# Shaping a nanobody against a Gemmobacter HPt domain

A methionine sits on one helix of the target, an HPt domain-containing protein from Gemmobacter, where two loops of a 116-residue nanobody reach it. Around it lie other hydrophobic side chains, several charged ones and an N-terminal loop. All structures and binding outcomes here are computed predictions, and none has been measured.

Target sequence: MQFNTLPPEALAPIRDRFLVALRDRESRVQHAVATASTGEPAVLLDDIHKIRGVAPMLGMARLGALAADAEDRLEAWLNASFAPPRMPDDLQSCLRALHHAMREALD

Starting nanobody: EVQLVESGGGLVQAGGSLRLFCAASGFTVSRSNPAWLRQAPGKRREWVALITTDGETRYADSVKDRFTISRDNAKNTVSLQMNSLKPEDTAIYFCARVESLSRLLWGQGTQVTVSS

Modelled complex:
Amino acid sequence: MQFNTLPPEALAPIRDRFLVALRDRESRVQHAVATASTGEPAVLLDDIHKIRGVAPMLGMARLGALAADAEDRLEAWLNASFAPPRMPDDLQSCLRALHHAMREALD
Amino acid sequence: EVQLVESGGGLVQAGGSLRLFCAASGFTVSRSNPAWLRQAPGKRREWVALITTDGETRYADSVKDRFTISRDNAKNTVSLQMNSLKPEDTAIYFCARVESLSRLLWGQGTQVTVSS
Repeated sequence: MQFNTLPPEALAPIRDRFLVALRDRESRVQHAVATASTGEPAVLLDDIHKIRGVAPMLGMARLGALAADAEDRLEAWLNASFAPPRMPDDLQSCLRALHHAMREALD
Repeated sequence: EVQLVESGGGLVQAGGSLRLFCAASGFTVSRSNPAWLRQAPGKRREWVALITTDGETRYADSVKDRFTISRDNAKNTVSLQMNSLKPEDTAIYFCARVESLSRLLWGQGTQVTVSS
């Protein structure tokens, strides 16, 4: 009996929609990793932002944490005055870890 | 440091409307999954509405089509528009944030009383 938690019937539809969206987002993150570029930066940031926000409530704490790290690093790079055209190595590693966790959640 | 402060409660006649507000501090509403709960006298606290970071809204069956949850990310607030109010909607309403593993953090609450 849960007095201070959301009921499963509220969570199940959220989880289902999250996973549907995650498949589309996985493709964009995969592309960013493969090319070391953002494509459309606002779209990639929005994808990562939404993973960061929803994954923890669904019990996907590691996925949420990796999304948080990726969002912070991506924002820092894109907002830097002298951002190089090539994605920094540490951001690439962070996105690769995020991508791996996304694929695990989709299995 | 995380705080949720509800406002907008009061006395309203059945069939009327009321809008509740929740001011959040110590966290960013746009990165969270806000919810509304309520507790009627002598009853257990129940979930009412939820809006996710992704913008999906969910409602308890008892309030569906009458209540609307929304957020204002610029003001860092959450709202609950309550229409077609019934006496059974009388309760203390709590603003909440869904944390990891679906646990809830909630505020002090605001009283809503619907008279027949």

Residues are numbered sequentially along each chain, without an antibody numbering scheme. At the start, the nanobody's CDR1 lies by target His49, Gly53 and Met57. CDR2 spans target Ile14 to Lys50, while CDR3 follows the N-terminal loop and also meets Met57. Each candidate is made from the current lead, the best design so far, and compared with it. All replacements are in the nanobody.

## Serine in place of Glu56

Would serine in place of Glu56, in CDR2, be an upgrade?

No, it is a predicted downgrade. Glutamate lies against target Ile14 and Arg17, whereas serine only grazes Arg17, probably being too short to cover this surface. The nanobody's Asp54 also loses its salt bridges to target Arg25 and Lys50. Glu56 stays.

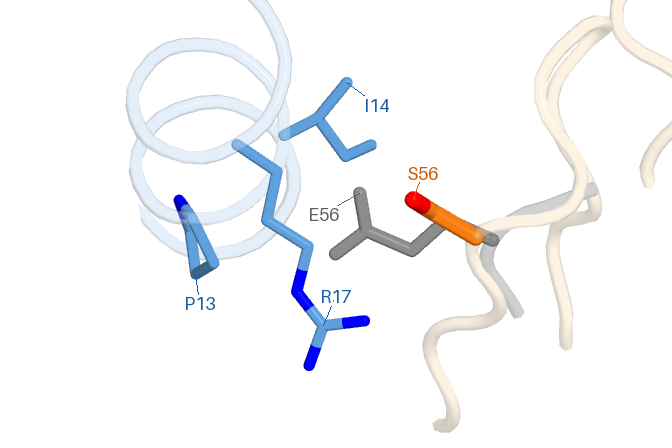
Serine in place of Glu56, with the old side chain gray, the new one orange and target Pro13, Ile14 and Arg17 blue. Each close-up shows one of several predicted models, with close polar atoms joined by dashes; the discussion ignores those that don't recur across predictions.

## Asparagine in place of Arg58

Does asparagine in place of Arg58, also in CDR2, help the nanobody stick?

Yes, predicted binding improves. Arginine rests on target Pro13 and Ile14, while asparagine hydrogen-bonds to the backbone of target Glu9 and Ala10. Its short amide seems well placed to reach the helix's main chain. This candidate becomes the current lead.

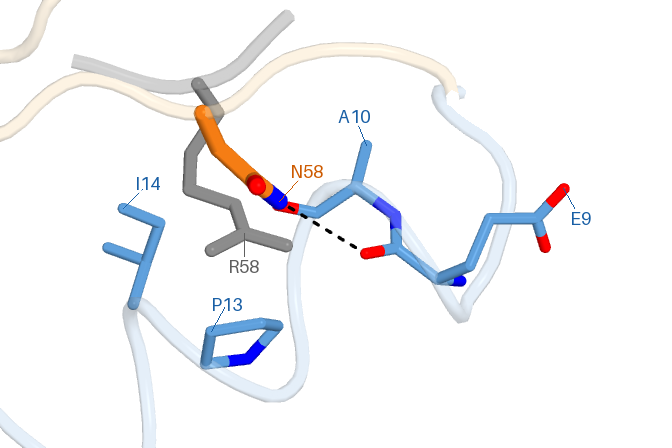
Asparagine in place of Arg58, beside target Glu9, Ala10, Pro13 and Ile14.

## Tyrosine in place of Leu50

Is the nanobody a worse binder with tyrosine in place of Leu50?

Yes, it is predicted to be far worse. This CDR2 leucine nestles against target Leu6 and Met57. The tyrosine version yields no reliable bound structure, so crowding by the larger ring is only a guess. Leu50 stays.

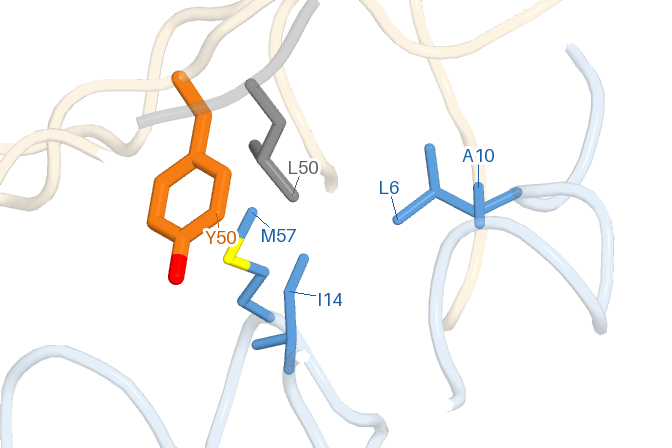
Tyrosine in place of Leu50, with target Leu6, Ala10, Ile14 and Met57.

## Glutamine in place of Ser102

Suppose CDR3 has glutamine in place of Ser102. Is that a step up?

No, the prediction is more of a wash. In the current lead, serine only brushes target Asn4 and Thr5. Glutamine reaches Thr5, but the nanobody's Arg103 loses a backbone hydrogen bond to target Asn4, perhaps cancelling the gain. Serine remains.

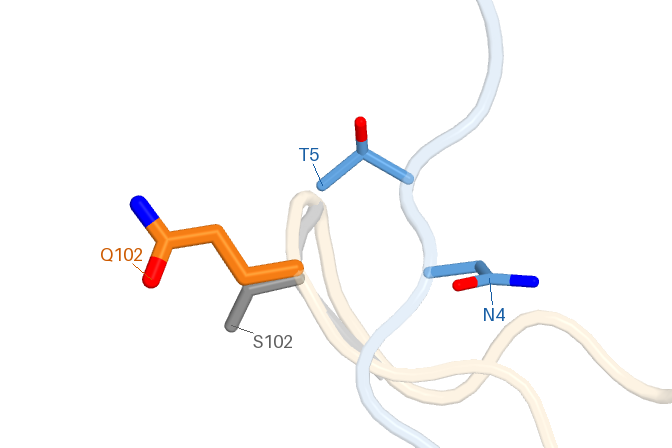
Glutamine in place of Ser102, near target Asn4 and Thr5.

## Serine, leucine and valine in place of Thr57, Glu99 and Leu104

Do serine in place of Thr57, leucine in place of Glu99 and valine in place of Leu104 strengthen binding?

No, together they weaken predicted binding. Nanobody position 57 keeps its backbone hydrogen bond to target Arg17, and position 99 still hardly meets target Pro56. Valine only skims target Leu6, where leucine covers Phe3, Asn4 and Leu6. The nanobody's Leu37 and Trp106 also leave Phe3. A looser hold on the target's N-terminus may be responsible, but no single replacement can be blamed, and none is kept.

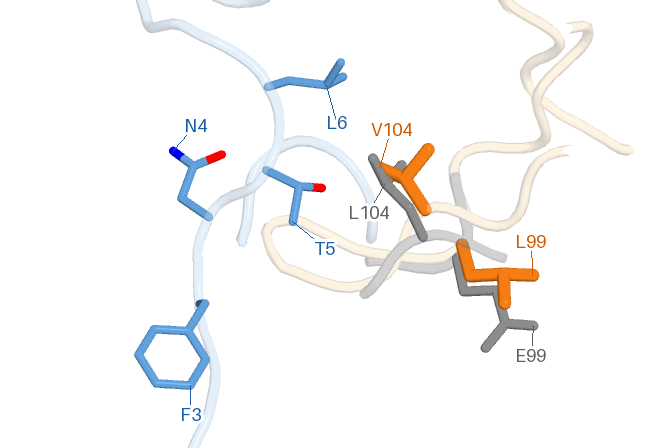
Valine in place of Leu104 and leucine in place of Glu99, with target Phe3, Asn4, Thr5 and Leu6.

## Tryptophan in place of Glu56

Does binding suffer with tryptophan in place of Glu56?

No, it is predicted to improve. Glutamate's salt bridge to target Arg17 goes, but the indole spreads across target Ile14, Arg17, Phe18 and Ala21. Covering this largely hydrophobic patch appears to be worth more than pairing charges, which also fits the poor result with little serine. Trp56 joins the current lead.

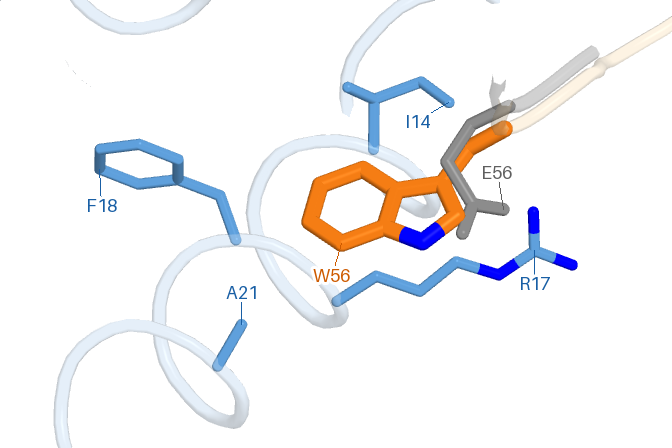
Tryptophan in place of Glu56, with target Ile14, Arg17, Phe18 and Ala21.

## Tyrosine in place of Leu50, alongside Trp56

With Trp56 present, would tyrosine in place of Leu50 be an upgrade?

No, it is a computed downgrade. Leucine here touches target Met57, while tyrosine adds Leu6, Ala10 and Ile14 and hydrogen-bonds to Ala10's backbone. However, the nanobody's Asn58 loses its bond to target Glu9, and its Leu104 leaves target Leu6. The ring may gain its contacts by displacing others. Leucine stays.

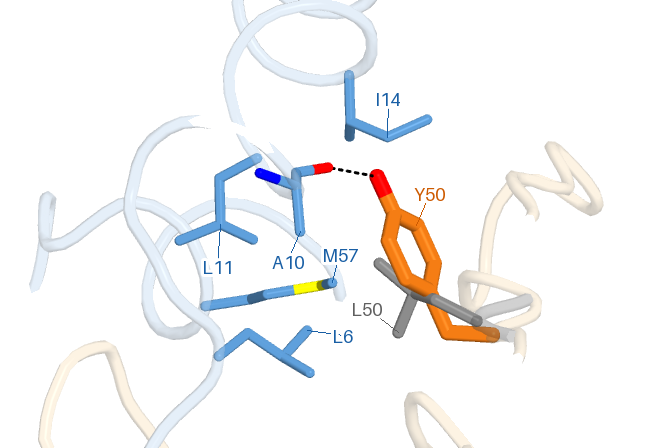
Tyrosine in place of Leu50, among target Leu6, Ala10, Leu11, Ile14 and Met57.

## Glutamate in place of Asp54

Does glutamate in place of Asp54, in CDR2, give a firmer hold?

Yes, modelled binding improves. Aspartate forms salt bridges with target Arg25 and Lys50; glutamate keeps the one to Arg25 and still lies against Lys50. Its extra length may ease the pairing with Arg25, though the contacts do not explain the gain. Glu54 is carried forward.

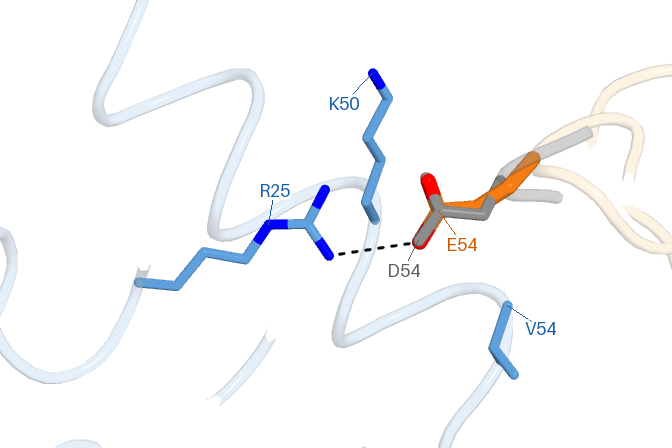
Glutamate in place of Asp54, near target Arg25, Lys50 and Val54.

## Histidine in place of Asn33

Is binding poorer with histidine in place of Asn33, in CDR1?

Yes, the prediction is worse. Both residues hydrogen-bond to the backbone of target Gly53 and touch Met57, and histidine adds Val54. But the nanobody's Leu50 comes off target Met57 and its Thr53 off Gly53, suggesting that the ring pushes its neighbours aside. Asn33 stays.

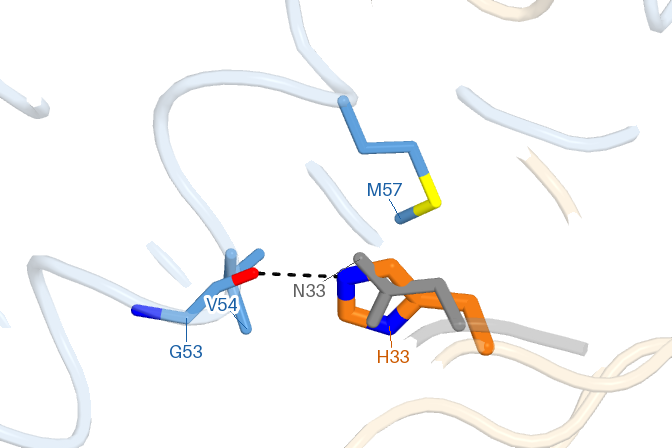
Histidine in place of Asn33, by target Gly53, Val54 and Met57.

## Threonine in place of Ser100

Would threonine in place of Ser100, in CDR3, be a step forward?

No, predicted binding is essentially level. Either residue only skims target Pro56 and Met57, so the added methyl probably has little to bury. A new hydrogen bond from nanobody Arg45 to target Gln2 brings no evident benefit. The current lead stands.

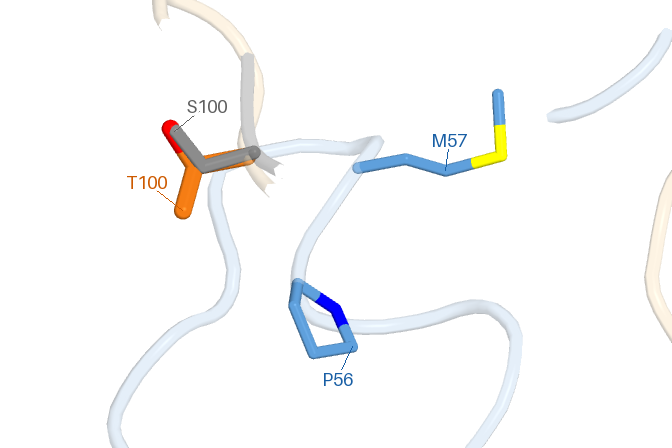
Threonine in place of Ser100, near target Pro56 and Met57.

## Isoleucine in place of Asn58

Does isoleucine in place of Asn58 tighten binding?

No, predicted binding falls sharply. Isoleucine rests on target Ala10 and Ile14, but its side chain cannot make asparagine's hydrogen bonds to the backbone of Glu9 and Ala10. CDR3 also loses contacts with target Thr5, Leu6 and Pro56. Hydrophobic contact seems a poor substitute here, and Asn58 stays.

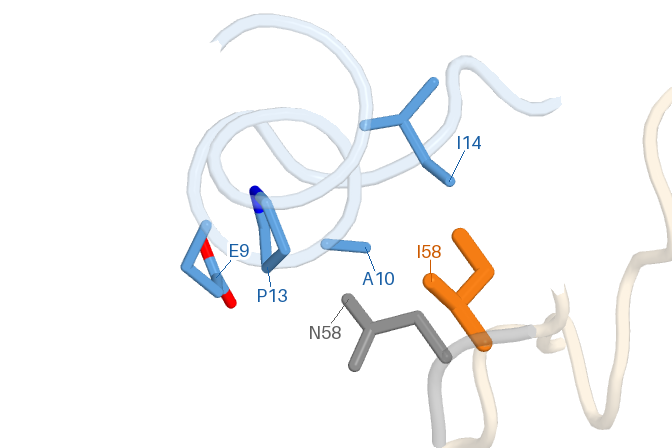
Isoleucine in place of Asn58, with target Glu9, Ala10, Pro13 and Ile14.

## Threonine, lysine and tryptophan in place of Ser100, Ser102 and Leu104

Is the nanobody worse off with threonine in place of Ser100, lysine in place of Ser102 and tryptophan in place of Leu104?

Yes, it is expected to bind less well. Threonine moves onto target Pro56, and lysine, like serine, scarcely meets the N-terminal loop. Tryptophan keeps leucine's contacts with target Asn4 and Leu6, drops Thr5 and hydrogen-bonds to Asn4's backbone. Threonine alone is neutral, so suspicion falls on the other two or the combination, but the contacts offer no clear cause. None is kept.

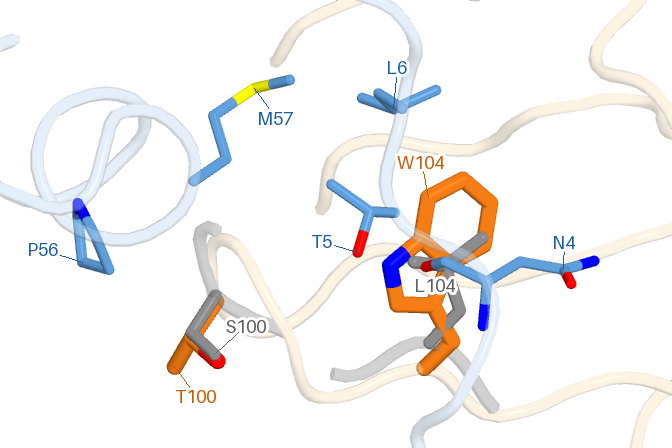
Tryptophan in place of Leu104 and threonine in place of Ser100, with target Asn4, Thr5, Leu6, Pro56 and Met57.

## Tyrosine in place of Asn58

Suppose the nanobody has tyrosine in place of Asn58. Is that an upgrade?

No, it is a large predicted downgrade. The ring lies on target Pro13 and Ile14, and the hydrogen bonds to Glu9 and Ala10 vanish. The nanobody's Thr52 and Trp56 also lose target Ile14. Arginine, isoleucine and tyrosine all lack those bonds and all trail asparagine, suggesting that the bonds are what matters. Asn58 remains.

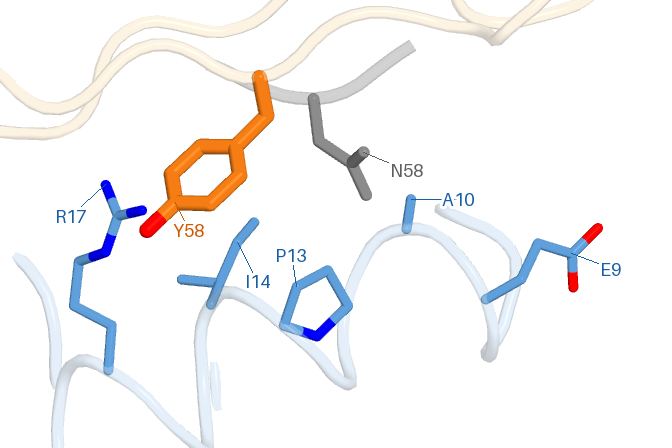
Tyrosine in place of Asn58, with target Glu9, Ala10, Pro13, Ile14 and Arg17.

## Tyrosine in place of Leu104

Does tyrosine in place of Leu104, in CDR3, improve the grip?

No, predicted binding stays roughly where it is. Leucine lies along target Asn4, Thr5 and Leu6. Tyrosine gives up Asn4 but hydrogen-bonds to Leu6's backbone, apparently an even trade. Leucine is retained.

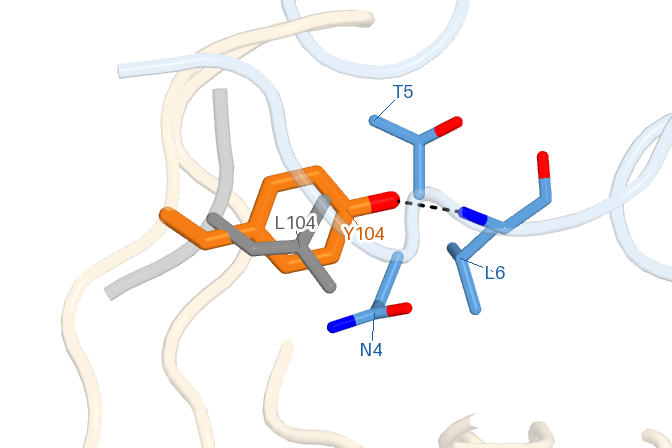
Tyrosine in place of Leu104, along target Asn4, Thr5 and Leu6.

## Alanine in place of Leu104

Does alanine in place of Leu104 make a weaker binder?

No, it is predicted to bind about the same. Alanine gives up target Asn4, Thr5 and Leu6 and merely grazes Phe3. This side chain's contacts therefore seem dispensable, which cautions against blaming valine or tryptophan alone for the earlier combined losses. The current lead is unchanged.

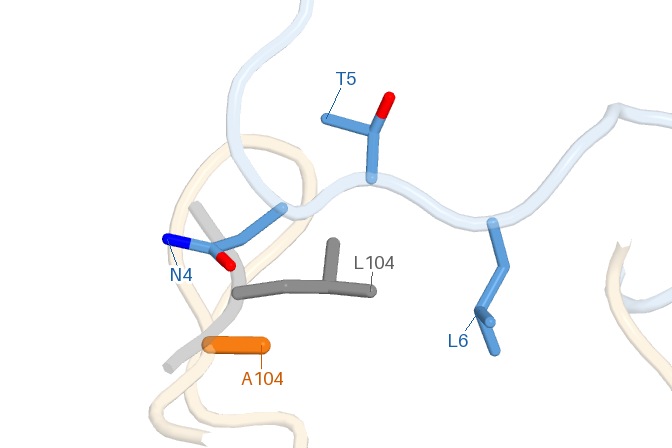
Alanine in place of Leu104, near target Asn4, Thr5 and Leu6.

## Isoleucine, threonine and proline in place of Val98, Ser100 and Leu101

Would isoleucine in place of Val98, threonine in place of Ser100 and proline in place of Leu101 upgrade CDR3?

Yes, together they are a predicted upgrade. Isoleucine keeps valine's contacts with target Leu6 and Met57, and threonine stays peripheral. At position 101, leucine touches target Gly59 and makes a backbone hydrogen bond to Pro56. Proline instead bonds through its backbone to target Leu6 and settles against Leu11, Met57, Leu58 and Gly59. Its compact ring may suit this hydrophobic surface and stiffen the loop, though its contribution is not isolated. All three enter the current lead.

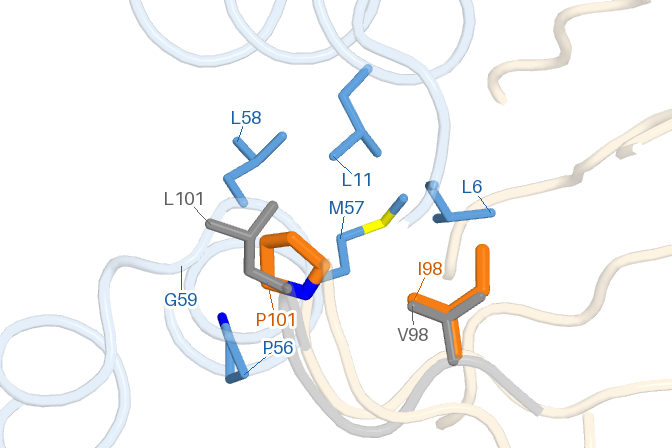
Proline in place of Leu101 and isoleucine in place of Val98, with target Leu6, Leu11, Pro56, Met57, Leu58 and Gly59.

## Arginine in place of Trp56

Does the nanobody stick better with arginine in place of Trp56?

No, predicted binding is much worse. Arginine still reaches target Ile14 and Arg17, but loses tryptophan's contact with Phe18 and brings a positive charge close to Arg17. Repulsion and poorer hydrophobic cover probably both contribute. Trp56 stays.

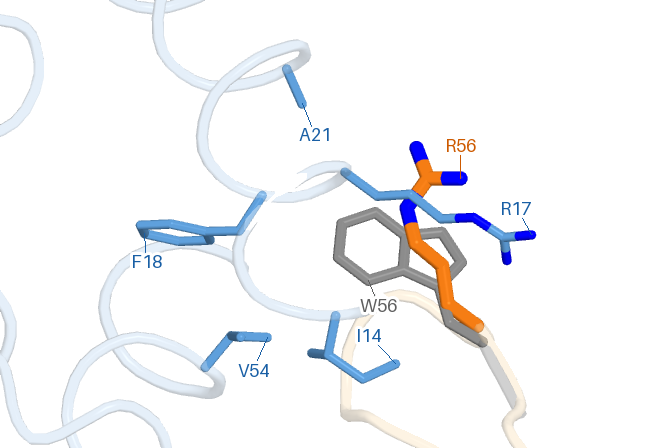
Arginine in place of Trp56, with target Ile14, Arg17, Phe18, Ala21 and Val54.

## Serine, isoleucine and serine in place of Thr53, Glu54 and Pro101

Is binding worse with serine in place of Thr53, isoleucine in place of Glu54 and serine in place of Pro101?

Yes, it is predicted to be weaker. Ser53 hydrogen-bonds to target Gly53, which threonine simply rests on. Isoleucine touches target Lys50 and Val54 but forfeits the Arg25 salt bridge. Ser101 trades proline's backbone bond to target Leu6 for one to Pro56 and loses the hydrophobic contacts. Either loss could matter, despite new backbone bonds elsewhere in CDR3. None is kept.

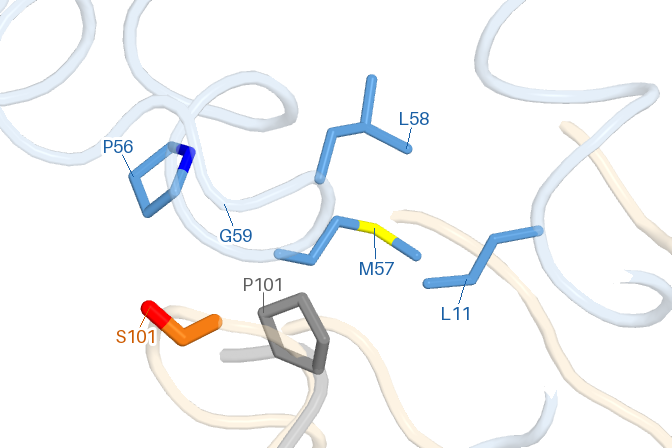
Serine in place of Pro101, with target Leu11, Pro56, Met57, Leu58 and Gly59.

## The resulting design

The best design carries the replacements Glu54, Trp56, Asn58, Ile98, Thr100 and Pro101. It is predicted to bind far better than the starting nanobody, with a confidently modelled interface.

Final nanobody: EVQLVESGGGLVQAGGSLRLFCAASGFTVSRSNPAWLRQAPGKRREWVALITTEGWTNYADSVKDRFTISRDNAKNTVSLQMNSLKPEDTAIYFCARIETPSRLLWGQGTQVTVSS

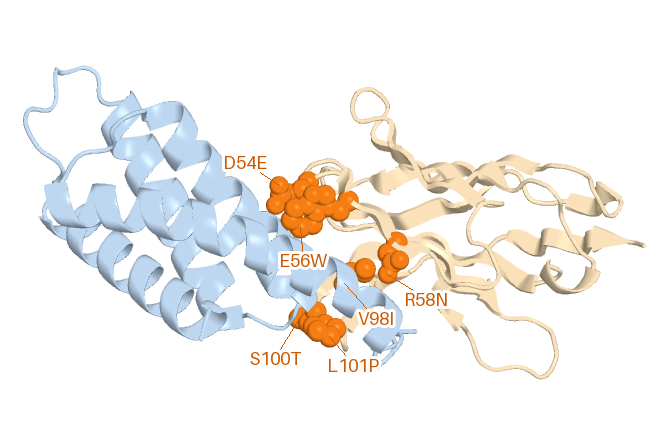
The whole final complex, with the target pale blue, the nanobody pale orange and side chains that differ from the start as orange spheres.

## What does this target want from a binder?

The predictions favor a CDR2 with a broad aromatic at position 56 over target Ile14, Arg17 and Phe18, asparagine at 58 for the backbone of target Glu9 and Ala10, and glutamate at 54 facing target Arg25. Around target Met57 and Leu6, they favor modestly sized nanobody side chains: Asn33, Leu50 and, with support only as a group with Thr100, Ile98 and Pro101. The framework's Trp47 and Trp106 also contact the target's N-terminal region, though neither is varied here.

The predictions argue against rings at nanobody positions 33 and 50, a tiny or positive side chain at 56, and trading the hydrogen bonds at 58 for hydrophobic bulk. Positions 100, 102 and 104 tolerate the single replacements tried, with no predicted gain.